# Editing a nanobody against the CBM39 domain of a β-1,3-glucan-binding protein

The surface this nanobody covers is a patch of β-strands bordered by loops on the CBM39 domain of the β-1,3-glucan-binding protein from *Hyphantria cunea*. The strands display valine, leucine, isoleucine and tyrosine side chains along with a glutamate, while the loops offer mostly polar side chains and accessible backbone.

Target sequence: YQVPQVTVQALKPRGFKASIPDSPSVSLFVFQGNINRAISKSDIGTISGEILKAKDGRWTFEDPNVELKVGDVVNYYVVVVSNRGGYIKDNLSFTVSALED

Starting nanobody: QVQLQESGGGLVQAGGSLRLSCAASERLSSFFWMGWYRQAPGKEREFVATILQLGTTKYADSVKGRFTISRDNAKNTVYLQMNSLKPEDTAVYYCAALDLSSTVTETYWGQGTQVTVSS

Structure prediction before any mutation:
């Protein structure tokens, strides 16, 4: 198992989503991120969550209240727990180029 | 160089209980994730239970309400309390951990302990 590409969206007037596709082998998804600030693997991000259940074919972290603007950078890591153990994908970043509905 | 040692497996009659232990060579606070897996003959390894560094737990649907994962940081040990055991729970049980303080992103595995539930 490899952690799939993380889909990340900055929303208007506010909000943020990060998600991965569901797989029969996945049981837990964790997102940890900071806005315009570095994050290390041992940190709890200022935007963070533990997702215990997939919905609509995806494991989705949402923060509906965070306000992002074009040029903001979200630095983050994710953890996925699967049948074959726990996996981390770190040193990820997302630069907001546009806000989505 | 993380080492995980399982113990507490054995033969038990259906409806009985066992407690598995997993002793770690490092402090439990060094792991983001620890968990239990099992593998029956001829089947794929399957997830059983996990406990995250902050204490959140998750269980496979097949064991919810019967199994409880816990930890004792002073003893560097994770436990799996297994109650109301069924023949379907027969498997080798593996302890697993993901160490966030290491540059290695691999899961560490124990050697396994056999659990056999007789009807």

All structures and binding changes here come from a computer model that evaluates predicted interfaces, with nothing measured. Residues are numbered sequentially along each chain, without an antibody numbering scheme. Target residues are always labelled as such, and all others belong to the nanobody.

At the start, F32 and W33 of the first binding loop, CDR1, cover target V30, V79 and V81. CDR2 gathers around target L28, I44 and E50, and CDR3 reaches target K41 and the target stretch from G85 to I88. Framework residues Y37 and F47 also make contact. Each variant is built on the best design so far, the incumbent, and compared with it.

## W33Q, T50Y and L52H

The first variant combines W33Q in CDR1 with T50Y and L52H in CDR2, and its predicted affinity is much lower. Originally W33 rests against target V81, G85 and G86, L52 meets target L28 and E50, and T50 grazes target L28. The variant cannot be placed reliably, so its contacts are unknown. Making two hydrophobic residues polar while enlarging a third may spoil the fit, but no single edit can be blamed.

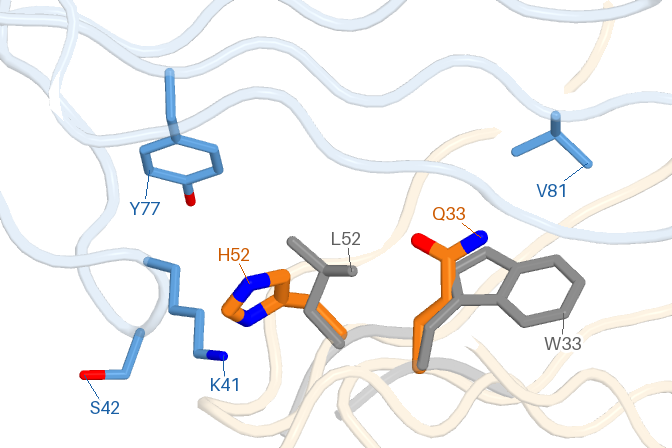
L52H and W33Q near target K41, S42, Y77 and V81, with the old binder laid onto the new pose; old side chains are gray, new ones orange and target residues blue. Here and below, any dashes link polar atoms that lie close in one sampled model; some don't hold up in repeat predictions, and the text doesn't count them.

## W33Y

With W33Y alone, predicted binding is essentially unchanged. The smaller ring keeps target V81 but gives up target G85 and G86. Elsewhere T56 loses its hydrogen bond to target E50, while K58 settles against target S27 and L100 against target I88. Tryptophan appears replaceable here, although the starting design remains the incumbent.

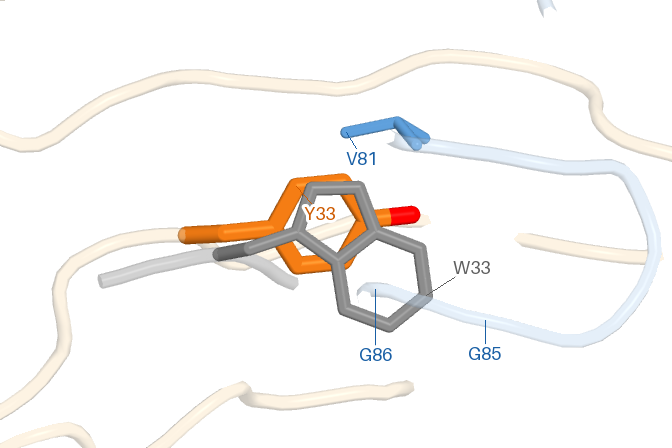
W33Y beside target V81, G85 and G86.

## S102E

S102E, in CDR3, is predicted to diminish binding and is dropped. The backbone of S102 hydrogen-bonds to target K41, so a glutamate might seem a natural partner for that lysine. The variant has no dependable modelled placement, however, and the cause stays open. A nearby opposite charge does not guarantee a salt bridge.

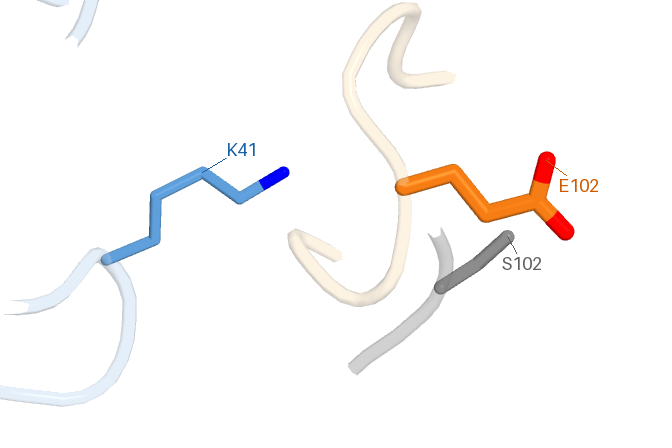
S102E with target K41.

## T107W

The calculation disfavors T107W, near the end of CDR3. Threonine touches target G85 and hydrogen-bonds to the backbone of target G86, whereas tryptophan lies against both glycines without that bond. The nanobody shifts: F31 gains target Q32, K41 and S42, while F32 and W33 leave the target's valines. A small hydroxyl-bearing residue seems better suited to this backbone, and T107 stays.

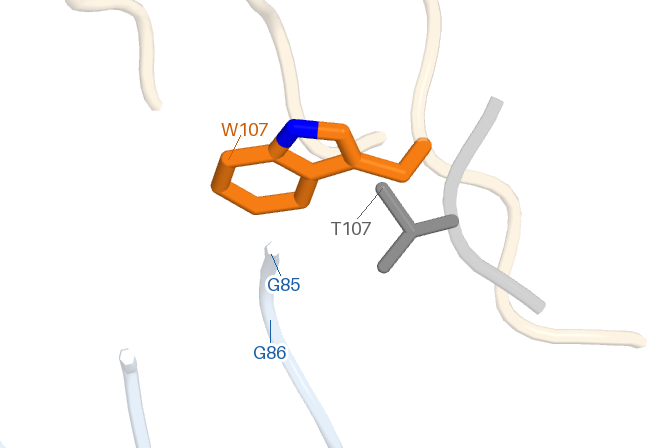
T107W beside target G85 and G86.

## F32Y and K58Y

Pairing F32Y in CDR1 with K58Y in CDR2 leaves predicted affinity about level. F32 contacts target V30 and V79, while Y32, in a shifted pose, spreads over target K41, S42, Y77, V79 and I88. Y58 trades the lysine's hydrogen bonds to the backbone of target S27 and L52 for packing against target L28, V30 and E50. Q53 gains a hydrogen bond to target S42, but the nanobody's L52 loses its packing. Gains and losses may cancel, and neither edit is kept.

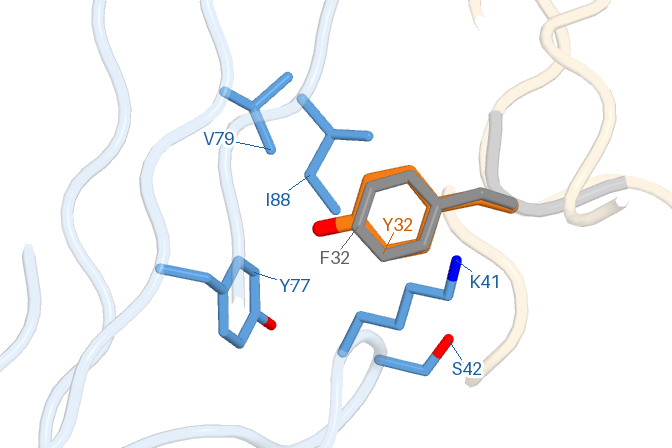
F32Y among target K41, S42, Y77, V79 and I88, with the old binder laid onto the new pose.

## L100I, V104S and T105S

Three CDR3 edits, L100I, V104S and T105S, together improve predicted binding. L100 only brushes target K41 and I88, but isoleucine, which branches closer to the backbone, sits against target K41 and S42. Position 104 has no steady contact in either form. S105 gives up the threonine's packing with target I88, which F32 picks up while leaving target V30.

A closer fit at position 100 is a plausible cause, though the serines could also matter by altering the loop's shape. All three edits enter the new incumbent.

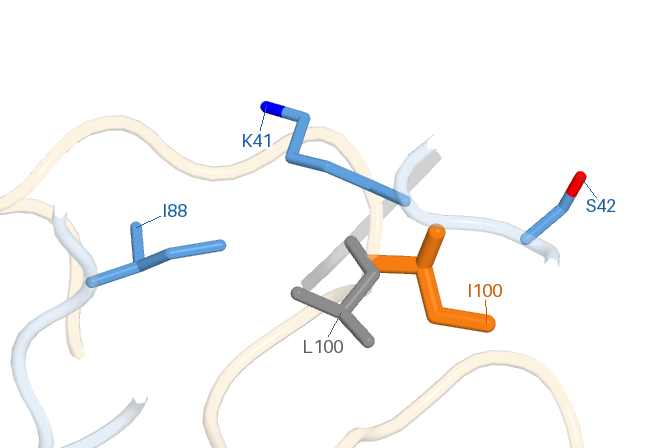
L100I with target K41, S42 and I88.

## L54I

The CDR2 variant L54I is expected to be a weaker binder. Both isomers contact target I44, so the visible differences lie elsewhere. F47 gains target S27, but L52 leaves target L28, T56 loses its hydrogen bond to target E50, and K58 loses its bond to the backbone of target S27. The altered branching may unsettle the rest of CDR2 in this background, and the incumbent stands.

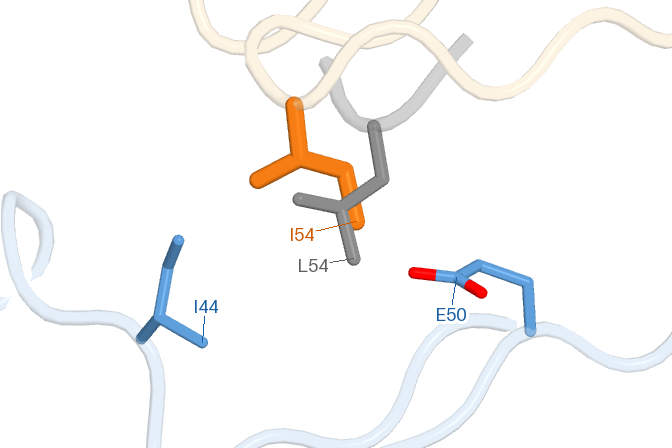
L54I beside target I44 and E50.

## L52P, L54N and S101E

When L52P and L54N in CDR2 accompany S101E in CDR3, predicted binding is reduced. The incumbent's leucines cover target L28, E50 and I44, and S101 just reaches target K41. The variant's position is too uncertain to read contacts from. Proline restricts the backbone and asparagine removes hydrophobic surface, but their effects cannot be separated from that of the new charge. None is retained.

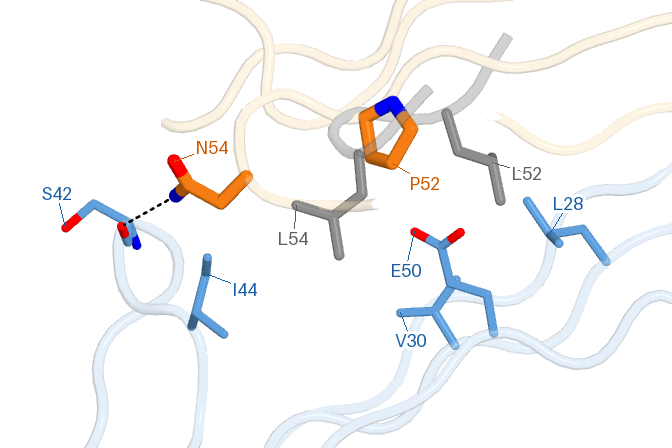
L52P and L54N with target L28, V30, S42, I44 and E50.

## Q53R and L54I

L54I returns alongside Q53R, and predicted affinity is higher. Where Q53 skims target E50, the longer arginine lightly contacts target Y77 and the target loop from K41 to I44, whose acidic D43 may suit its charge. I54 now meets both target I44 and E50. F47 gains target S27 and a backbone hydrogen bond to target N83, and L98 gains target I88.

Since L54I alone is disfavored on the same incumbent, Q53R makes the difference, although whether it needs the isoleucine is untested. Both edits carry forward.

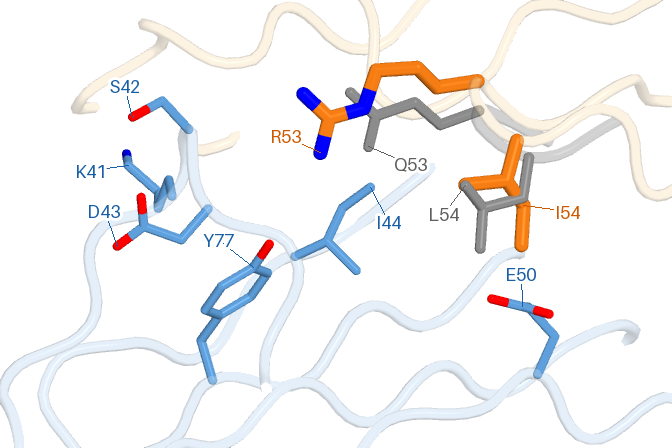
Q53R and L54I among target K41, S42, D43, I44, E50 and Y77.

## F32L

F32L is predicted to boost binding slightly and joins the incumbent. Phenylalanine here contacts target K41, Y77, V79 and I88, of which leucine keeps only the lysine. Meanwhile R53 forms hydrogen bonds to the backbone of target K41 and D43, and Y37 moves against target S82. The smaller residue may let its neighbors seat better, though so modest a change supports only a tentative reading.

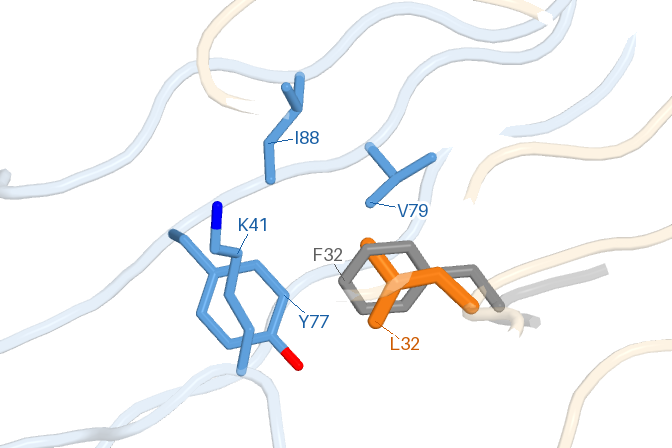
F32L with target K41, Y77, V79 and I88.

## W33A

W33A cuts a large CDR1 side chain to a methyl group, and the calculation favors it. Contacts with target V81, G85 and G86 disappear, and alanine makes no steady ones of its own. L32 gains target I88, while Y37 loses its packing with target S82 and R53 its bond to target D43. These contacts do not explain the gain, though relief of crowding is one possibility. The variant becomes the incumbent.

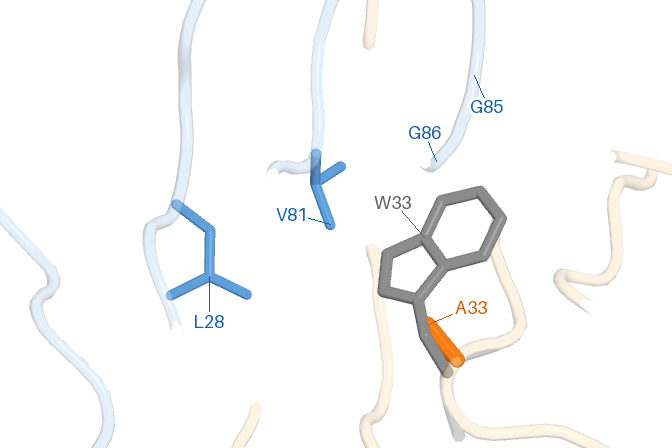
W33A near target L28, V81, G85 and G86.

## T56L

With T56L in CDR2, predicted affinity is lower. Leucine touches target L28, E50 and L52 but cannot reproduce the threonine's hydrogen bond to target E50. F47 also loses its bond to target N83, the nanobody's L52 leaves target E50, and I100 leaves target S42. The hydroxyl probably suits the glutamate, but W33Y loses the same bond without penalty, so the wider disturbance may matter too. T56 stays.

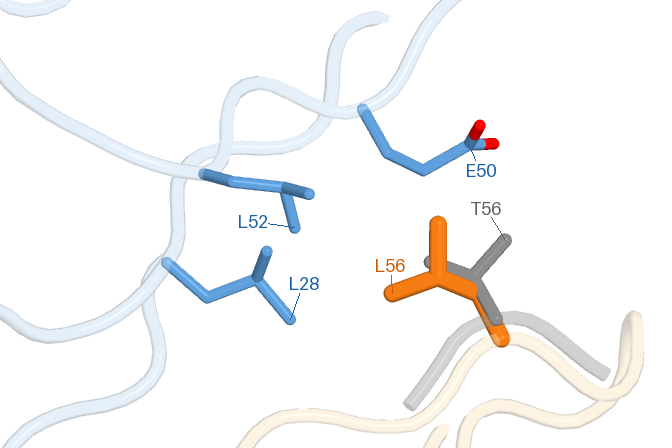
T56L beside target L28, E50 and L52.

## K58R

K58R preserves the positive charge in CDR2, and predicted binding is sharply reduced. Like lysine, arginine hydrogen-bonds to the backbone of target S27 and L52 and lies against the latter, so its own contacts do not explain the drop. Elsewhere L98 gains target Y87, but F47 loses its bond to target N83, and target E50 loses both the T56 bond and packing from the nanobody's L52. The broader guanidinium group may fit only at its neighbors' expense. Lysine is retained.

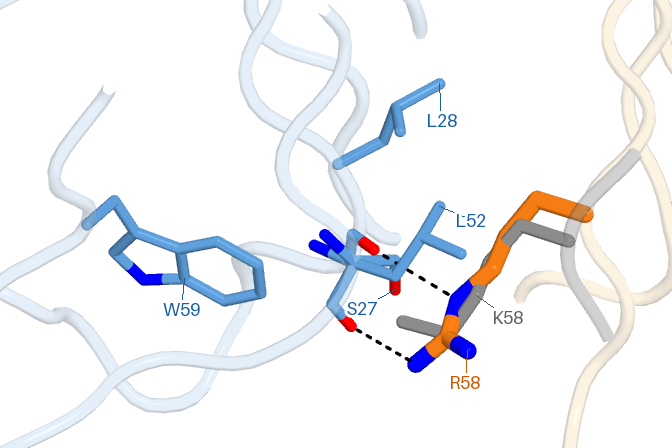
K58R with target S27, L28, L52 and W59.

## T56Y, K58Q and S105L

A variant carrying T56Y and K58Q in CDR2 and S105L in CDR3 is expected to be a far weaker binder. Y56 leaves target E50 for target L52, and Q58 keeps only the bond to the backbone of target L52. L105 lies along target G86, Y87 and I88 but lacks the hydrogen bond that S105 makes to the backbone of target I88 in the incumbent. The pose shifts, and Y37 loses its bond to target S82. Exchanging these polar anchors for bulk seems collectively costly, and the set is discarded.

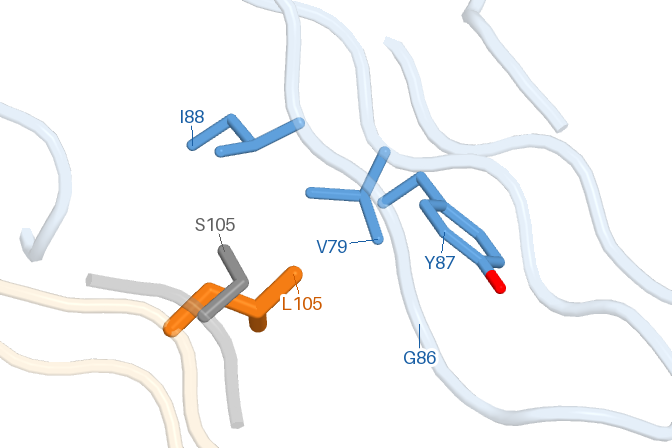
S105L near target V79, G86, Y87 and I88, with the old binder laid onto the new pose.

## R53E, I54Y and K58F

The CDR2 combination R53E, I54Y and K58F is strongly disfavored by the calculation. E53 loses the arginine's hydrogen bonds to the backbone of target K41 and S42. Y54 takes over that loop, bonding to its backbone and to target Y77, while F58 replaces the lysine's hydrogen bonds with packing against target L28, E50 and L52. Y37 again loses its bond to target S82.

The tyrosine looks well placed, but one attractive residue says little about a whole interface. Charge reversal near target D43 and removal of K58 could each contribute. The incumbent holds.

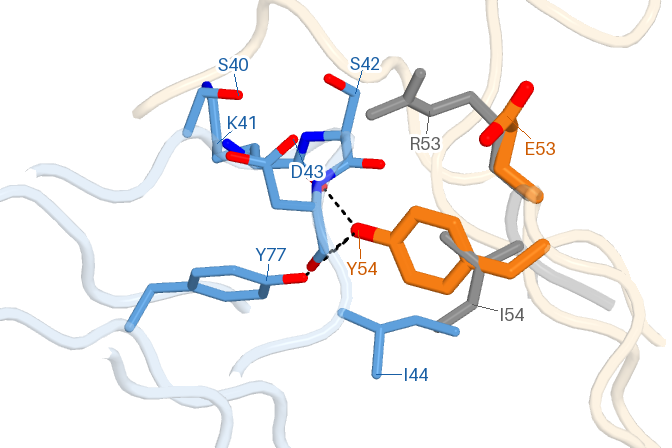
I54Y and R53E by target S40, K41, S42, D43, I44 and Y77, with the old binder laid onto the new pose.

## T107R

T107R is predicted to diminish binding and is not kept. Arginine stretches over target G85, G86 and Y87 but, like tryptophan earlier, forfeits the hydrogen bond to the backbone of target G86. Y37 and F47 lose their bonds to target S82 and N83, respectively, and framework R45 ends up near the like charge of target R84. Both replacements suggest that threonine's compact hydrogen bond is worth more than added surface.

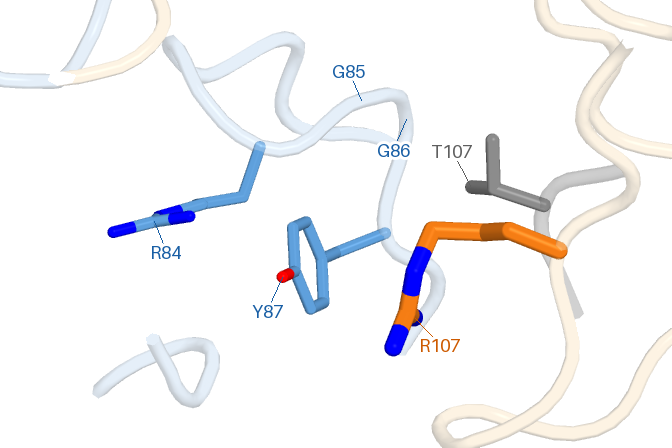
T107R with target R84, G85, G86 and Y87.

## L98W

For L98W in CDR3, predicted affinity is much lower. Leucine fits against target G86 and I88. Tryptophan abandons that isoleucine, covers target G85 and G86, and hydrogen-bonds to the latter's backbone. Although Y37 and L32 gain contacts, F47 loses its bond to target N83, R53 loses its bond to target K41, and I54 leaves target I44. The large ring probably disturbs seating across the interface, and L98 stays.

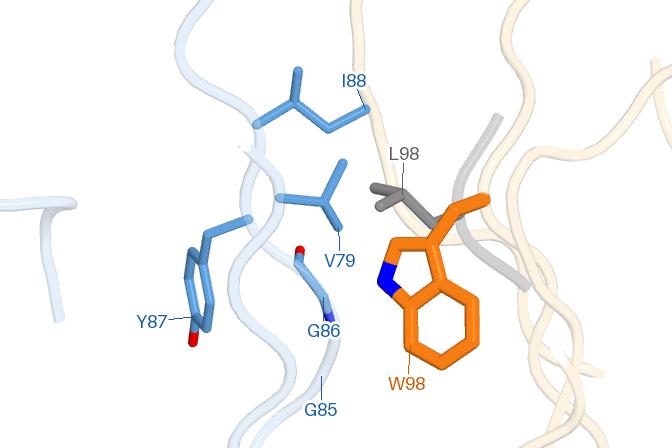
L98W among target V79, G85, G86, Y87 and I88.

## The resulting design and what the target favors

The best design overall is the incumbent established by W33A: QVQLQESGGGLVQAGGSLRLSCAASERLSSFLAMGWYRQAPGKEREFVATILRIGTTKYADSVKGRFTISRDNAKNTVYLQMNSLKPEDTAVYYCAALDISSTSSETYWGQGTQVTVSS

It carries F32L, W33A, Q53R, L54I, L100I, V104S and T105S. Its predicted affinity is far higher than that of the starting nanobody, and its interface is modelled with confidence.

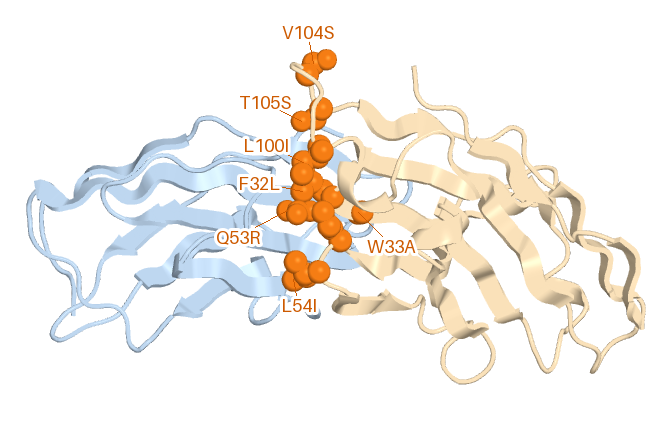
The whole final complex, with the target pale blue, the binder pale orange and side chains that differ from the start as orange spheres.

The predictions favor a binder that hydrogen-bonds to this target's exposed backbone. Arginine at 53 reaches target K41 and S42, lysine at 58 reaches target S27 and L52, and the small hydroxyl residues S105 and T107 engage target I88 and G86. T56 supplies a polar partner for target E50, and the backbone of S102 bonds to target K41. The framework shares the work, with Y37 and F47 bonding to target S82 and N83, and W109 covering target R84 and G85.

Between these anchors, the calculation prefers medium aliphatic side chains: L52 and I54 around target L28, I44 and E50, and L32, L98 and I100 around target K41, S42 and I88. At position 33 it favors alanine over tryptophan. Support for I54, I100, S104 and S105 comes only from combined edits.

The predictions argue against bulky replacements at 56, 98 and 107, glutamate at 102, and even arginine at 58. On this surface, extra local contact tends to be disfavored when it costs hydrogen bonds elsewhere in the interface.